The binder covered one face of a HigA family addiction module antidote: a loop near the N-terminus, the helix that follows it, and a later helix with the loop leading into it. Every structure and binding outcome described here was computed, and none was measured.

Target sequence: MKKFKPEHPGKFLERELKRFQLPKKPTAENLQIARTTLYRIIDGELDVTVELALKLEAAFGYPADHWLSLQLEYDLWKARKSANVTGIRRMVPEQIQAEFAML

Starting antibody Fv: VH: EVQLVQSGAEVKKPGESLNISCKASGYTSTFGYIAWVRQLPGKGLEWMGIIFLSSGFTRYSPSFQGQVTISADKSISTAYLQWRSLKASDSAVYYCARVHAQYLPADLWGRGTLVTVSS VL: QSVLTQPPSVSGAPGQRVTISCAGSSSNVRIINEVYWYQQLPGTAPKLLIYGKNNRPSGVPDRFSGSKSGTSASLAITGLQAEDEADYYCQSTDSNLPLALVFGTGTKVTVL

A model of the two together, with the target as the first chain:
Amino acid sequence: MKKFKPEHPGKFLERELKRFQLPKKPTAENLQIARTTLYRIIDGELDVTVELALKLEAAFGYPADHWLSLQLEYDLWKARKSANVTGIRRMVPEQIQAEFAML
Amino acid sequence: EVQLVQSGAEVKKPGESLNISCKASGYTSTFGYIAWVRQLPGKGLEWMGIIFLSSGFTRYSPSFQGQVTISADKSISTAYLQWRSLKASDSAVYYCARVHAQYLPADLWGRGTLVTVSS
Amino acid sequence: QSVLTQPPSVSGAPGQRVTISCAGSSSNVRIINEVYWYQQLPGTAPKLLIYGKNNRPSGVPDRFSGSKSGTSASLAITGLQAEDEADYYCQSTDSNLPLALVFGTGTKVTVL
């Protein structure tokens, strides 16, 4: 199955703000962050940190794990487009590598 | 490839407890949600609740709040659906499904667990 | 309670086109929510049929297509075949509750 193109968690947040008709200024105030911080998260310019994920959990009811998993998928997708691992040799047997992939 | 493996069919009497399971197995990490879905005989799909395996965070459909308990054991990538006291009206097939966090589609389904509750 | 309404049944002869509607009862299925389609063959688990706007998972024939207009969505099956006889469900999310899935009422497709 084709996977979704990962998007920054700020896009999920923006959709939730629209869904509940929540203006950005009061939202930033309730989250106890600067309004500019909220705008940059929505635009994908700032990461959702663990601390922010806990605030988002409190405000929106999605667990911190939800926000952090979106951030992780986005970061990996973005990094893999430009990552260069040429010259890094496999240092462990394939069976151990398969075990790590399962974790 | 990820698979959801559900526990086997159950035949129970009213008033008995029950715990059924859904194990995520395969090659990838289990980030994401497991949803439980009931299908009464000859009827449609009903969402019961959802759990994030890694944290155990749960959300219940209002129709099922207080009727069942959803839990997880992340060390074995398994979600559970539990009843304290079954009713004859609980006779159904119960599916688990993986729900991707980005848009919340149920993109992978277990085969279902048939639960029969009869006196 | 949020409900996505589908016709109880549709039918067609082999080779014909059938469509299945999916409509929200209120703001619960609006432009902020994607609509997904599932096929449930007799005696089997549901299977994801259409996701995103009109994407098909690997193995789903191109005679299945989805569309969305305003607060409603539609699944089209062209070149109807006997194997398409199944129940079909749409699904979205509740606009009023976080993490709440909403399934359609289901449509039985009969091949005449």

Residues are numbered sequentially along each chain, not by an antibody scheme. Initially, heavy CDR-H3 lay against target F4 to E7, heavy CDR-H2 covered target P63 to H66, and the light chain reached target R19 and Y62. Each candidate was built on the template, the best design up to that point.

## Candidate 1

The mutations were heavy Y33Q + light S58H. Heavy Y33, in CDR-H1, lay against target H66 and hydrogen-bonded to it, while light S58 only grazed target M1.

According to the prediction, this variant bound worse than the template. It could not be placed reliably on the target. Glutamine can hydrogen-bond but has no ring to lay against histidine, a plausible cost, though the mutations were not separated.

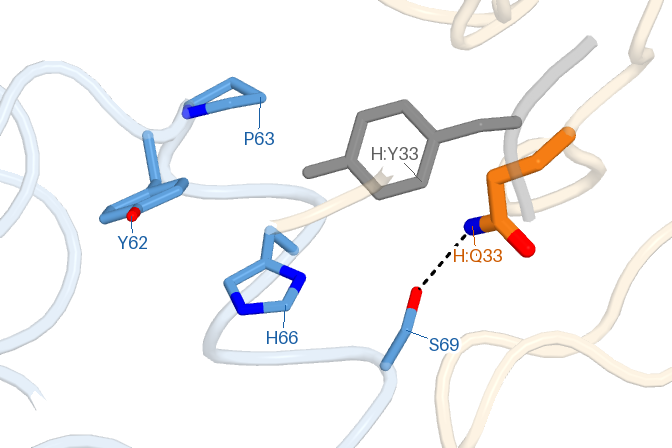
Heavy Y33Q with target Y62, P63, H66 and S69; close-ups show the old side chain in gray, the new in orange and target residues in blue. Dashes in these pictures mark polar contacts in a single prediction; the text follows the consensus of the predictions, so the two can differ.

## Candidate 2

Next came heavy Y27I + heavy H100K + light L99F. Heavy Y27 brushed target A101, heavy H100 in CDR-H3 touched target F4 and hydrogen-bonded to E73, and light L99 rested on target Y62.

The predicted grip was far looser than before, and no dependable pose emerged. Lysine may have been unwelcome near the target's lysine-rich N-terminus, but the other mutations could also have contributed.

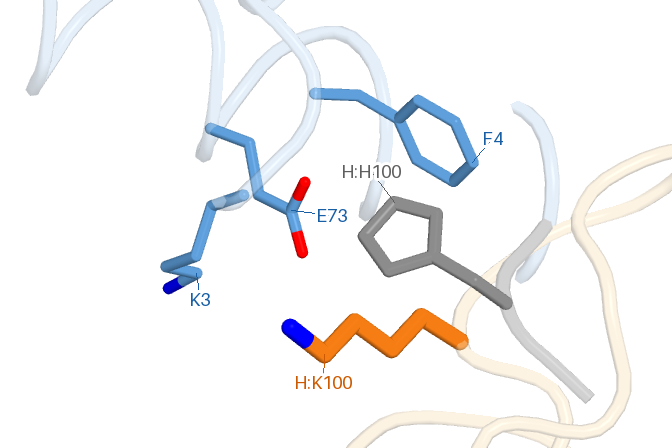
Heavy H100K, laid onto the earlier design's pose, with target K3, F4 and E73.

## Candidate 3

This candidate carried heavy R59P + light I32D + light N33I. Heavy R59 skimmed target G61. In CDR-L1, light I32 lay against target R19 and light N33 just reached it.

The modelled variant associated far less readily than the template, and its position was uncertain. Proline may have distorted the CDR-H2 strand, or aspartate may have given up nonpolar contact with the stem of target R19.

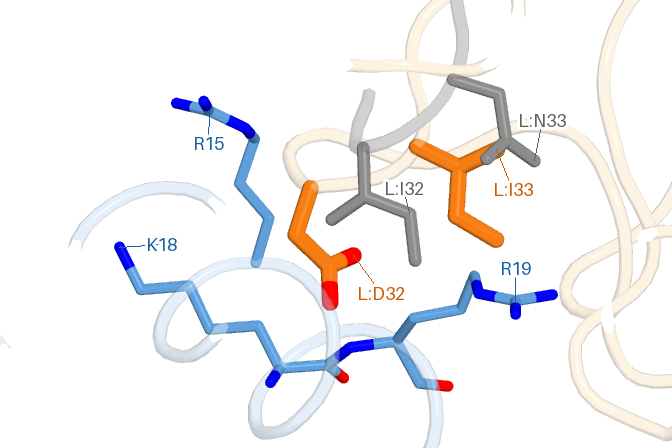
Light I32D + light N33I with target R15, K18 and R19.

## Candidate 4

The mutations were heavy S29T + heavy H100Y + heavy Q102T. Heavy S29 had no consistent contact, and heavy H100 met target F4 and E73. Heavy Q102 hydrogen-bonded to the backbone of target K5 and E7, touched P6, E7 and L70, and bonded to R15 through its own backbone.

We would expect weaker binding than the template's. No reliable complex was obtained. Threonine was probably too short to replace glutamine's bonds to the target backbone, although heavy Y100 was also a suspect.

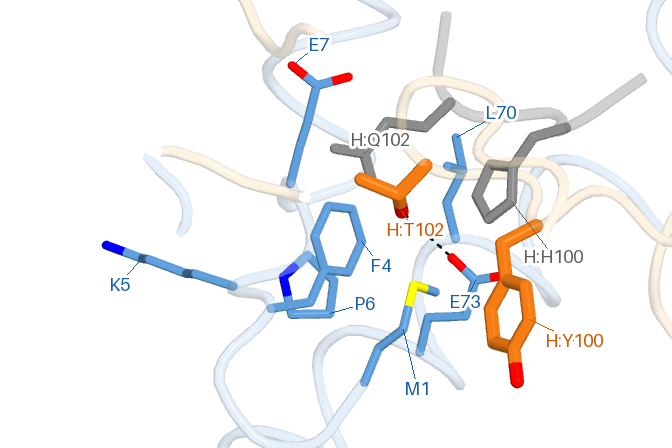
Heavy Q102T + heavy H100Y with target F4, K5, P6, E7, L70 and E73.

## Candidate 5

Heavy D107E + light S58W altered the rim of the interface. Heavy D107 had no regular partner, and light S58 grazed target M1.

No effect on affinity was predicted, and the template stayed. Heavy E107 brushed target M1 and F4, and light W58 brushed target M1 and K2. Heavy F52 lost contact with target P63, and heavy S55 lost its backbone bond to target D65. Glancing contacts with the target's tip seemed to offer little.

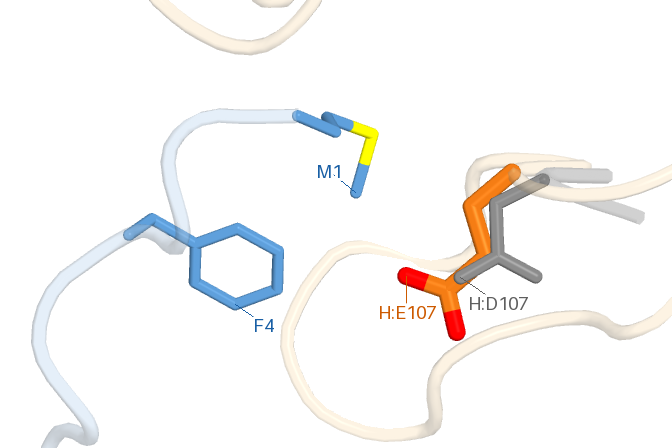
Heavy D107E with target M1 and F4.

## Candidate 6

In heavy G26R + light S95Y, both original residues made only faint contact: heavy G26 with target M102, and light S95 with target R19 and F20.

The prediction had this variant binding about as well as the template, which was kept. Heavy R26 settled against target M102 and light Y95 made a backbone hydrogen bond to target R19, but light I32 lost its contact with R19. Gains and losses may have cancelled.

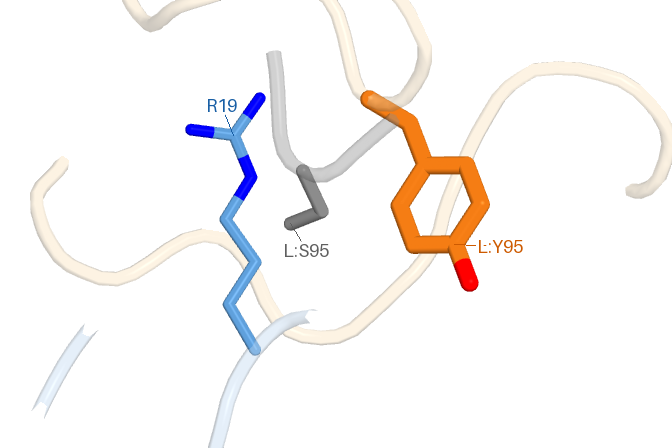
Light S95Y with target R19.

## Candidate 7

The mutations were heavy H100D + light T93L. Heavy H100 touched target F4 and hydrogen-bonded to E73, while light T93, in CDR-L3, had no lasting contact.

The computed grip was tighter than before, and this candidate became the template. Heavy D100 kept the contact with target F4 and traded the E73 bond for a salt bridge with K2. Light L93 lay against target R19. An acid plausibly suited the basic N-terminus, and leucine the nonpolar stem of arginine, but their shares were not separable.

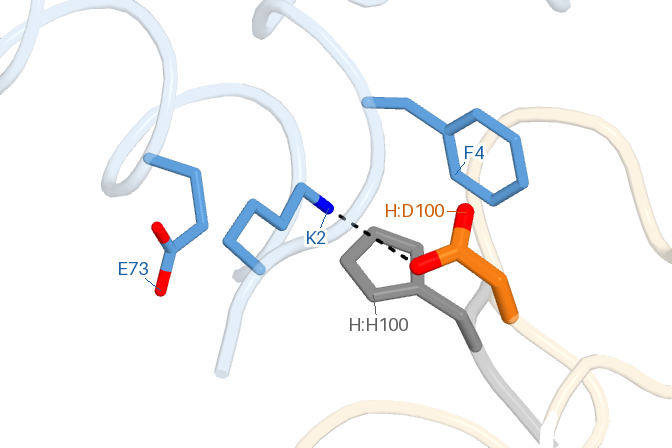
Heavy H100D with target K2, F4 and E73.

## Candidate 8

This candidate combined heavy F57Q + heavy L104M + light I32E. Heavy F57 covered target P63 and heavy L104 touched target F12. Light I32 no longer had a steady partner.

The variant was predicted to associate less readily than the template. Both new heavy side chains kept those partners, and light E32 found none. However, heavy S55 lost its hydrogen bonds to target D65, and heavy Q102 lost its bond to the backbone of target K5. Removing an aromatic ring from the proline may have loosened CDR-H2.

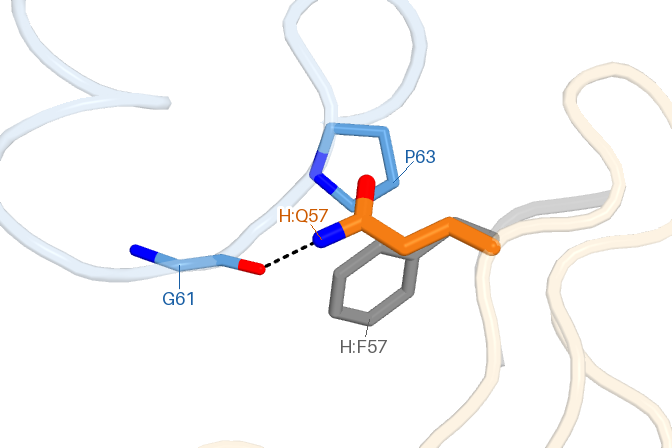
Heavy F57Q with target G61 and P63.

## Candidate 9

The mutations were heavy P105S + light R30L + light N33W. Heavy P105 rested on target F4, light R30 grazed target Q21, and light N33 had no stable contact.

We would expect binding on par with the template's, so nothing was carried forward. Light W33 lay against target R19, but heavy S105 only skimmed target F4, light L30 had no partner, and heavy S55 lost its backbone bond to target D65. The new ring contact may have merely offset those losses.

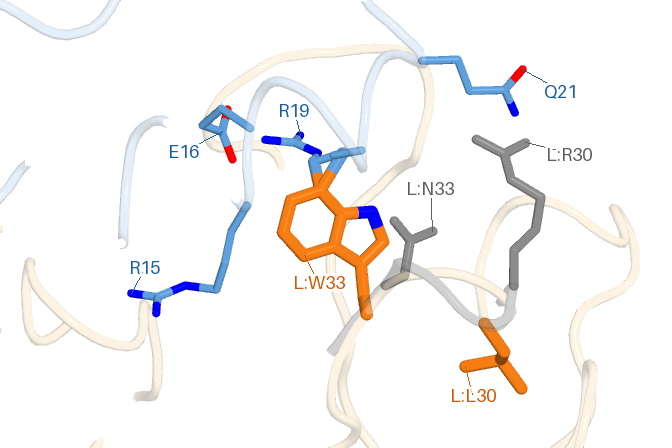
Light N33W + light R30L with target R15, E16, R19 and Q21.

## Candidate 10

Heavy A101L + light S95N + light L97G changed both CDR3 loops. Heavy A101 was only loosely in touch with target F12, H66 and L70. Light S95 brushed target R19 and F20, and light L97 brushed F20.

The predicted effect on affinity was beneficial, making this the new template. Heavy L101 fitted against target H66 and L70 and made a backbone hydrogen bond to H66. Light G97 bonded through its backbone to target R19, light N33 gained contact with R19, and light N95 remained marginal. Heavy S55 lost its bonds to target D65, and light P98 left target F20. Leucine probably filled space that alanine left open, and glycine may have let CDR-L3 adjust, though neither was tested alone.

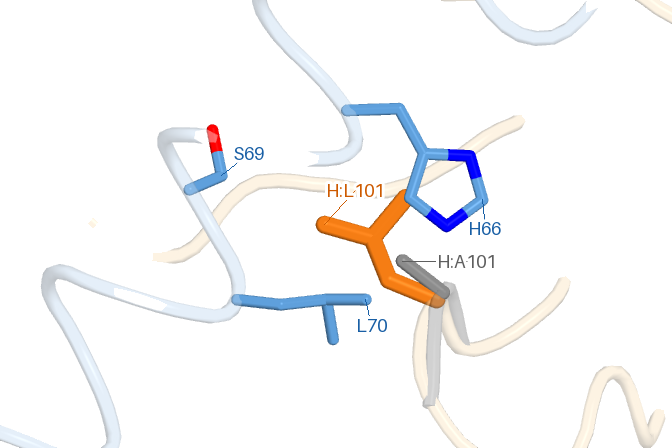
Heavy A101L with target H66, S69 and L70.

## Candidate 11

The mutations were heavy S55Y + heavy L101W + light P98T. Heavy S55 skimmed target P63 and D65, heavy L101 sat against target H66 and L70 with a backbone bond to H66, and light P98 lay on target G61 and Y62.

According to the prediction, this variant bound far worse than the template. It yielded no trustworthy pose. Tryptophan may have overfilled the space at heavy 101, and losing proline may have relaxed CDR-L3.

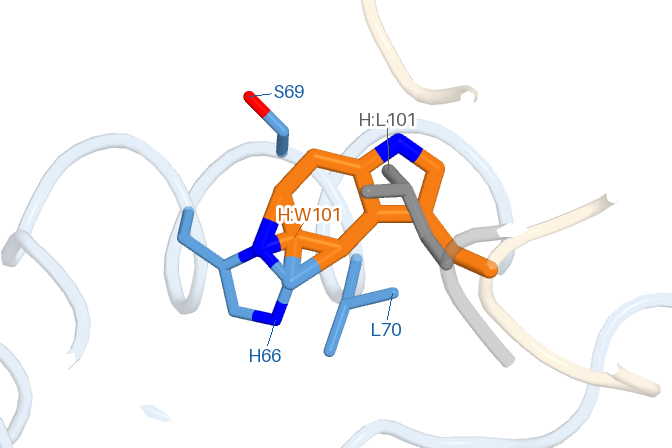
Heavy L101W with target H66, S69 and L70.

## Candidate 12

Next came heavy F57H + light G97D + light L99E. Heavy F57 covered target P63, light G97 made a backbone bond to target R19, and light L99 rested on target Y62.

The modelled grip was looser than before. Heavy H57 and light E99 kept those partners, and light P98 regained target F20, but light D97 only grazed target R19 and F20. The lost bond, or more polar groups against proline and tyrosine, could have been responsible.

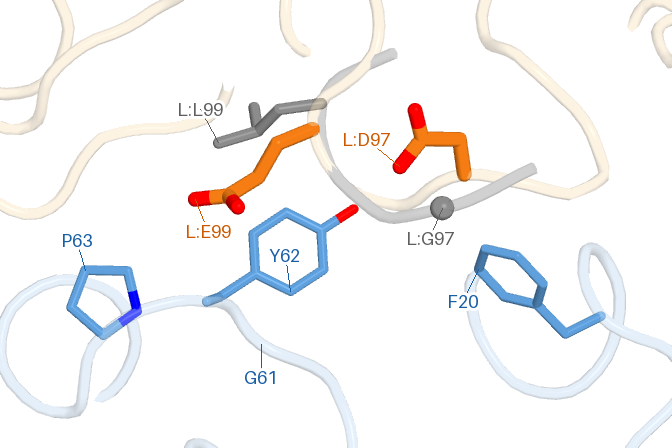
Light L99E + light G97D with target F20, G61, Y62 and P63.

## Candidate 13

This candidate paired heavy Y33Q + heavy D100Y. Heavy Y33 touched and hydrogen-bonded to target H66. Heavy D100 lay against target F4, its salt bridge to K2 no longer evident.

The variant was computed to associate far less readily than the template, and no pose could be trusted. Glutamine at heavy 33 and tyrosine at heavy 100 had each appeared in a weaker candidate already, which cast suspicion on both without isolating either.

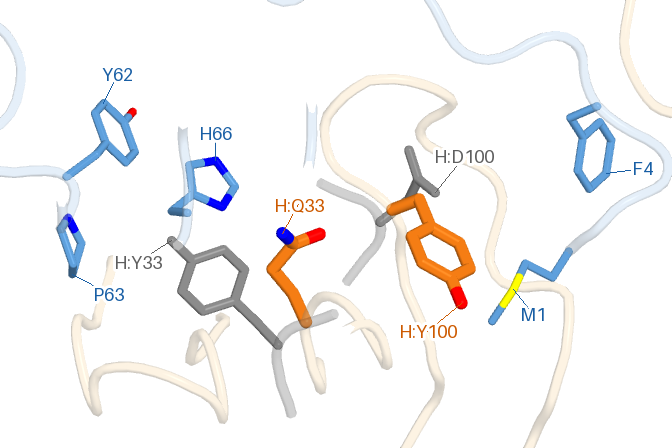
Heavy Y33Q + heavy D100Y with target M1, F4, Y62, P63 and H66.

## Candidate 14

The mutations were heavy L104I + light Y51L + light L99F. The original residues lay against target F12, F4 and Y62, respectively, with light Y51 contributing from the framework.

We would expect weaker binding than the template's. Each replacement kept its partner, but heavy L101 lost its backbone bond to target H66. Isoleucine's branching near the backbone may have shifted CDR-H3, though the contacts did not single out a cause.

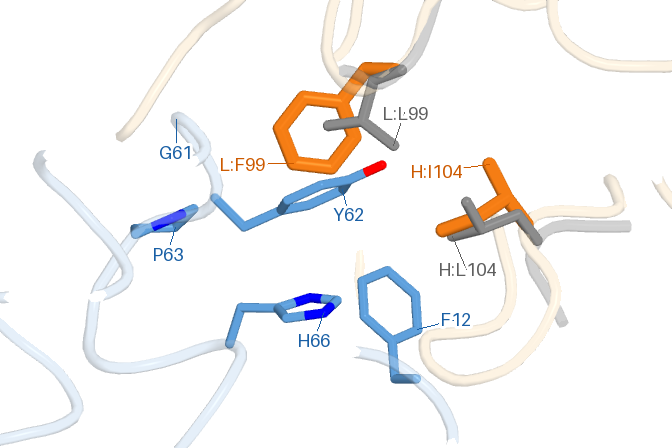
Light L99F + heavy L104I with target F12, G61, Y62, P63 and H66.

## Candidate 15

In heavy L104M + light R30I, the outgoing leucine touched target F12 and the arginine grazed target Q21.

No effect on affinity was expected, and the template was retained. Heavy M104 reached target F12 and Y62, while light I30 had no partner. Heavy Y27 gained contact with target E99, and light Y51 bonded to the backbone of target K3. Flexible methionine seemed acceptable here, suggesting that candidate 8 had suffered from its other mutations.

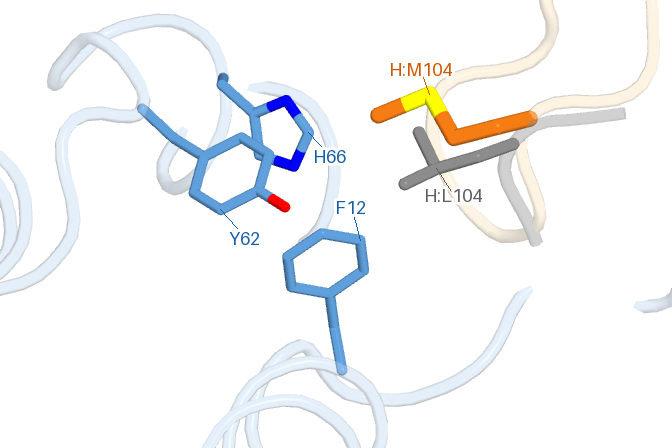
Heavy L104M with target F12, Y62 and H66.

## Candidate 16

The mutations were heavy S55R + heavy L104Y. Heavy S55 skimmed target P63 and D65, and heavy L104 touched target F12.

The prediction had this variant binding far worse than the template. Yet heavy R55 formed a salt bridge with target D65, heavy Y104 touched target F12 and hydrogen-bonded to Y62, and heavy F57 reached target G61. Heavy L101 again lost its backbone bond to target H66, so the rigid tyrosine may have pushed CDR-H3 out of place.

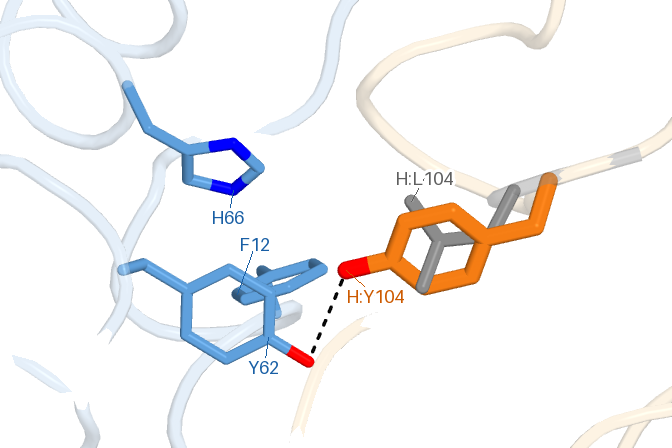
Heavy L104Y with target F12, Y62 and H66.

## Candidate 17

This candidate carried heavy S55R + heavy P105A + light P57N. Heavy S55 brushed target P63 and D65, heavy P105 rested on target F4, and light P57, in CDR-L2, had no steady partner.

The predicted grip was tighter than before, and the mutations were kept. Heavy R55 lay against target D65 in a salt bridge, and light N57 hydrogen-bonded to target K3. Heavy A105 left target F4, but heavy D107 met it. Heavy L104 reached target Y62, light E34 formed a salt bridge with target R15, and heavy F52 lost target H66. The added polar pairs probably helped, and the presence of heavy R55 here pointed to heavy L104Y as the problem in candidate 16.

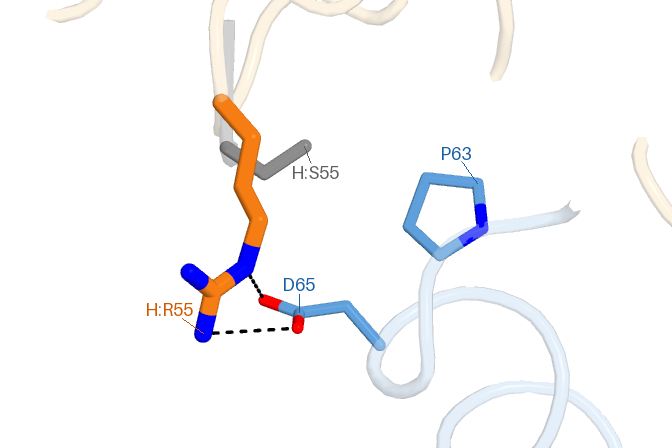
Heavy S55R with target P63 and D65.

## The resulting design

Candidate 17 was the best overall, predicted to bind far better than the starting antibody, with a moderately confident interface. It carried heavy S55R + H100D + A101L + P105A and light P57N + T93L + S95N + L97G.

Final sequence: VH: EVQLVQSGAEVKKPGESLNISCKASGYTSTFGYIAWVRQLPGKGLEWMGIIFLSRGFTRYSPSFQGQVTISADKSISTAYLQWRSLKASDSAVYYCARVDLQYLAADLWGRGTLVTVSS VL: QSVLTQPPSVSGAPGQRVTISCAGSSSNVRIINEVYWYQQLPGTAPKLLIYGKNNRNSGVPDRFSGSKSGTSASLAITGLQAEDEADYYCQSLDNNGPLALVFGTGTKVTVL

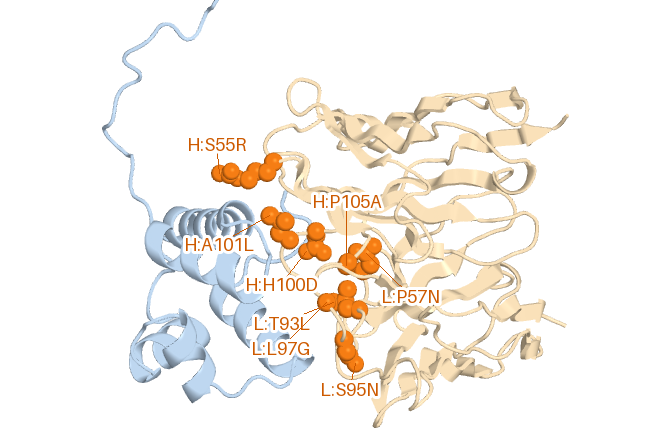
The whole final complex, with the target in pale blue, the binder in pale orange and side chains that differ from the start as orange spheres.

## What the predictions favored

CDR-H3 carried the centre of the interface. The predictions favored aspartate at heavy 100 near the target's basic N-terminus, leucine at heavy 101 against target H66 and L70, and leucine or methionine at heavy 104 against target F12 and Y62. Heavy Q102 and Y103 held the target's N-terminal loop and R15 throughout the successive templates.

Around that centre, they favored aromatic rings at heavy 33 and 57 for target H66 and P63, and at light 51 for target F4. Arginine at heavy 55 complemented target D65, light E34 paired with target R15, and asparagine at light 57 reached target K3. Target R19 took leucine at light 93 and backbone bonds from light D94 and G97, while target Y62 took light P98 and L99.

The predictions argued against lysine or tyrosine at heavy 100, tryptophan at heavy 101, shortening heavy Q102, isoleucine or tyrosine at heavy 104, and polar replacements for the rings at heavy 33 and 57. Since mutations always came in groups, these preferences remained inferences. Extra contacts at the rim often changed little, and new bonds did not rescue a variant whose CDR-H3 appeared to have been disturbed.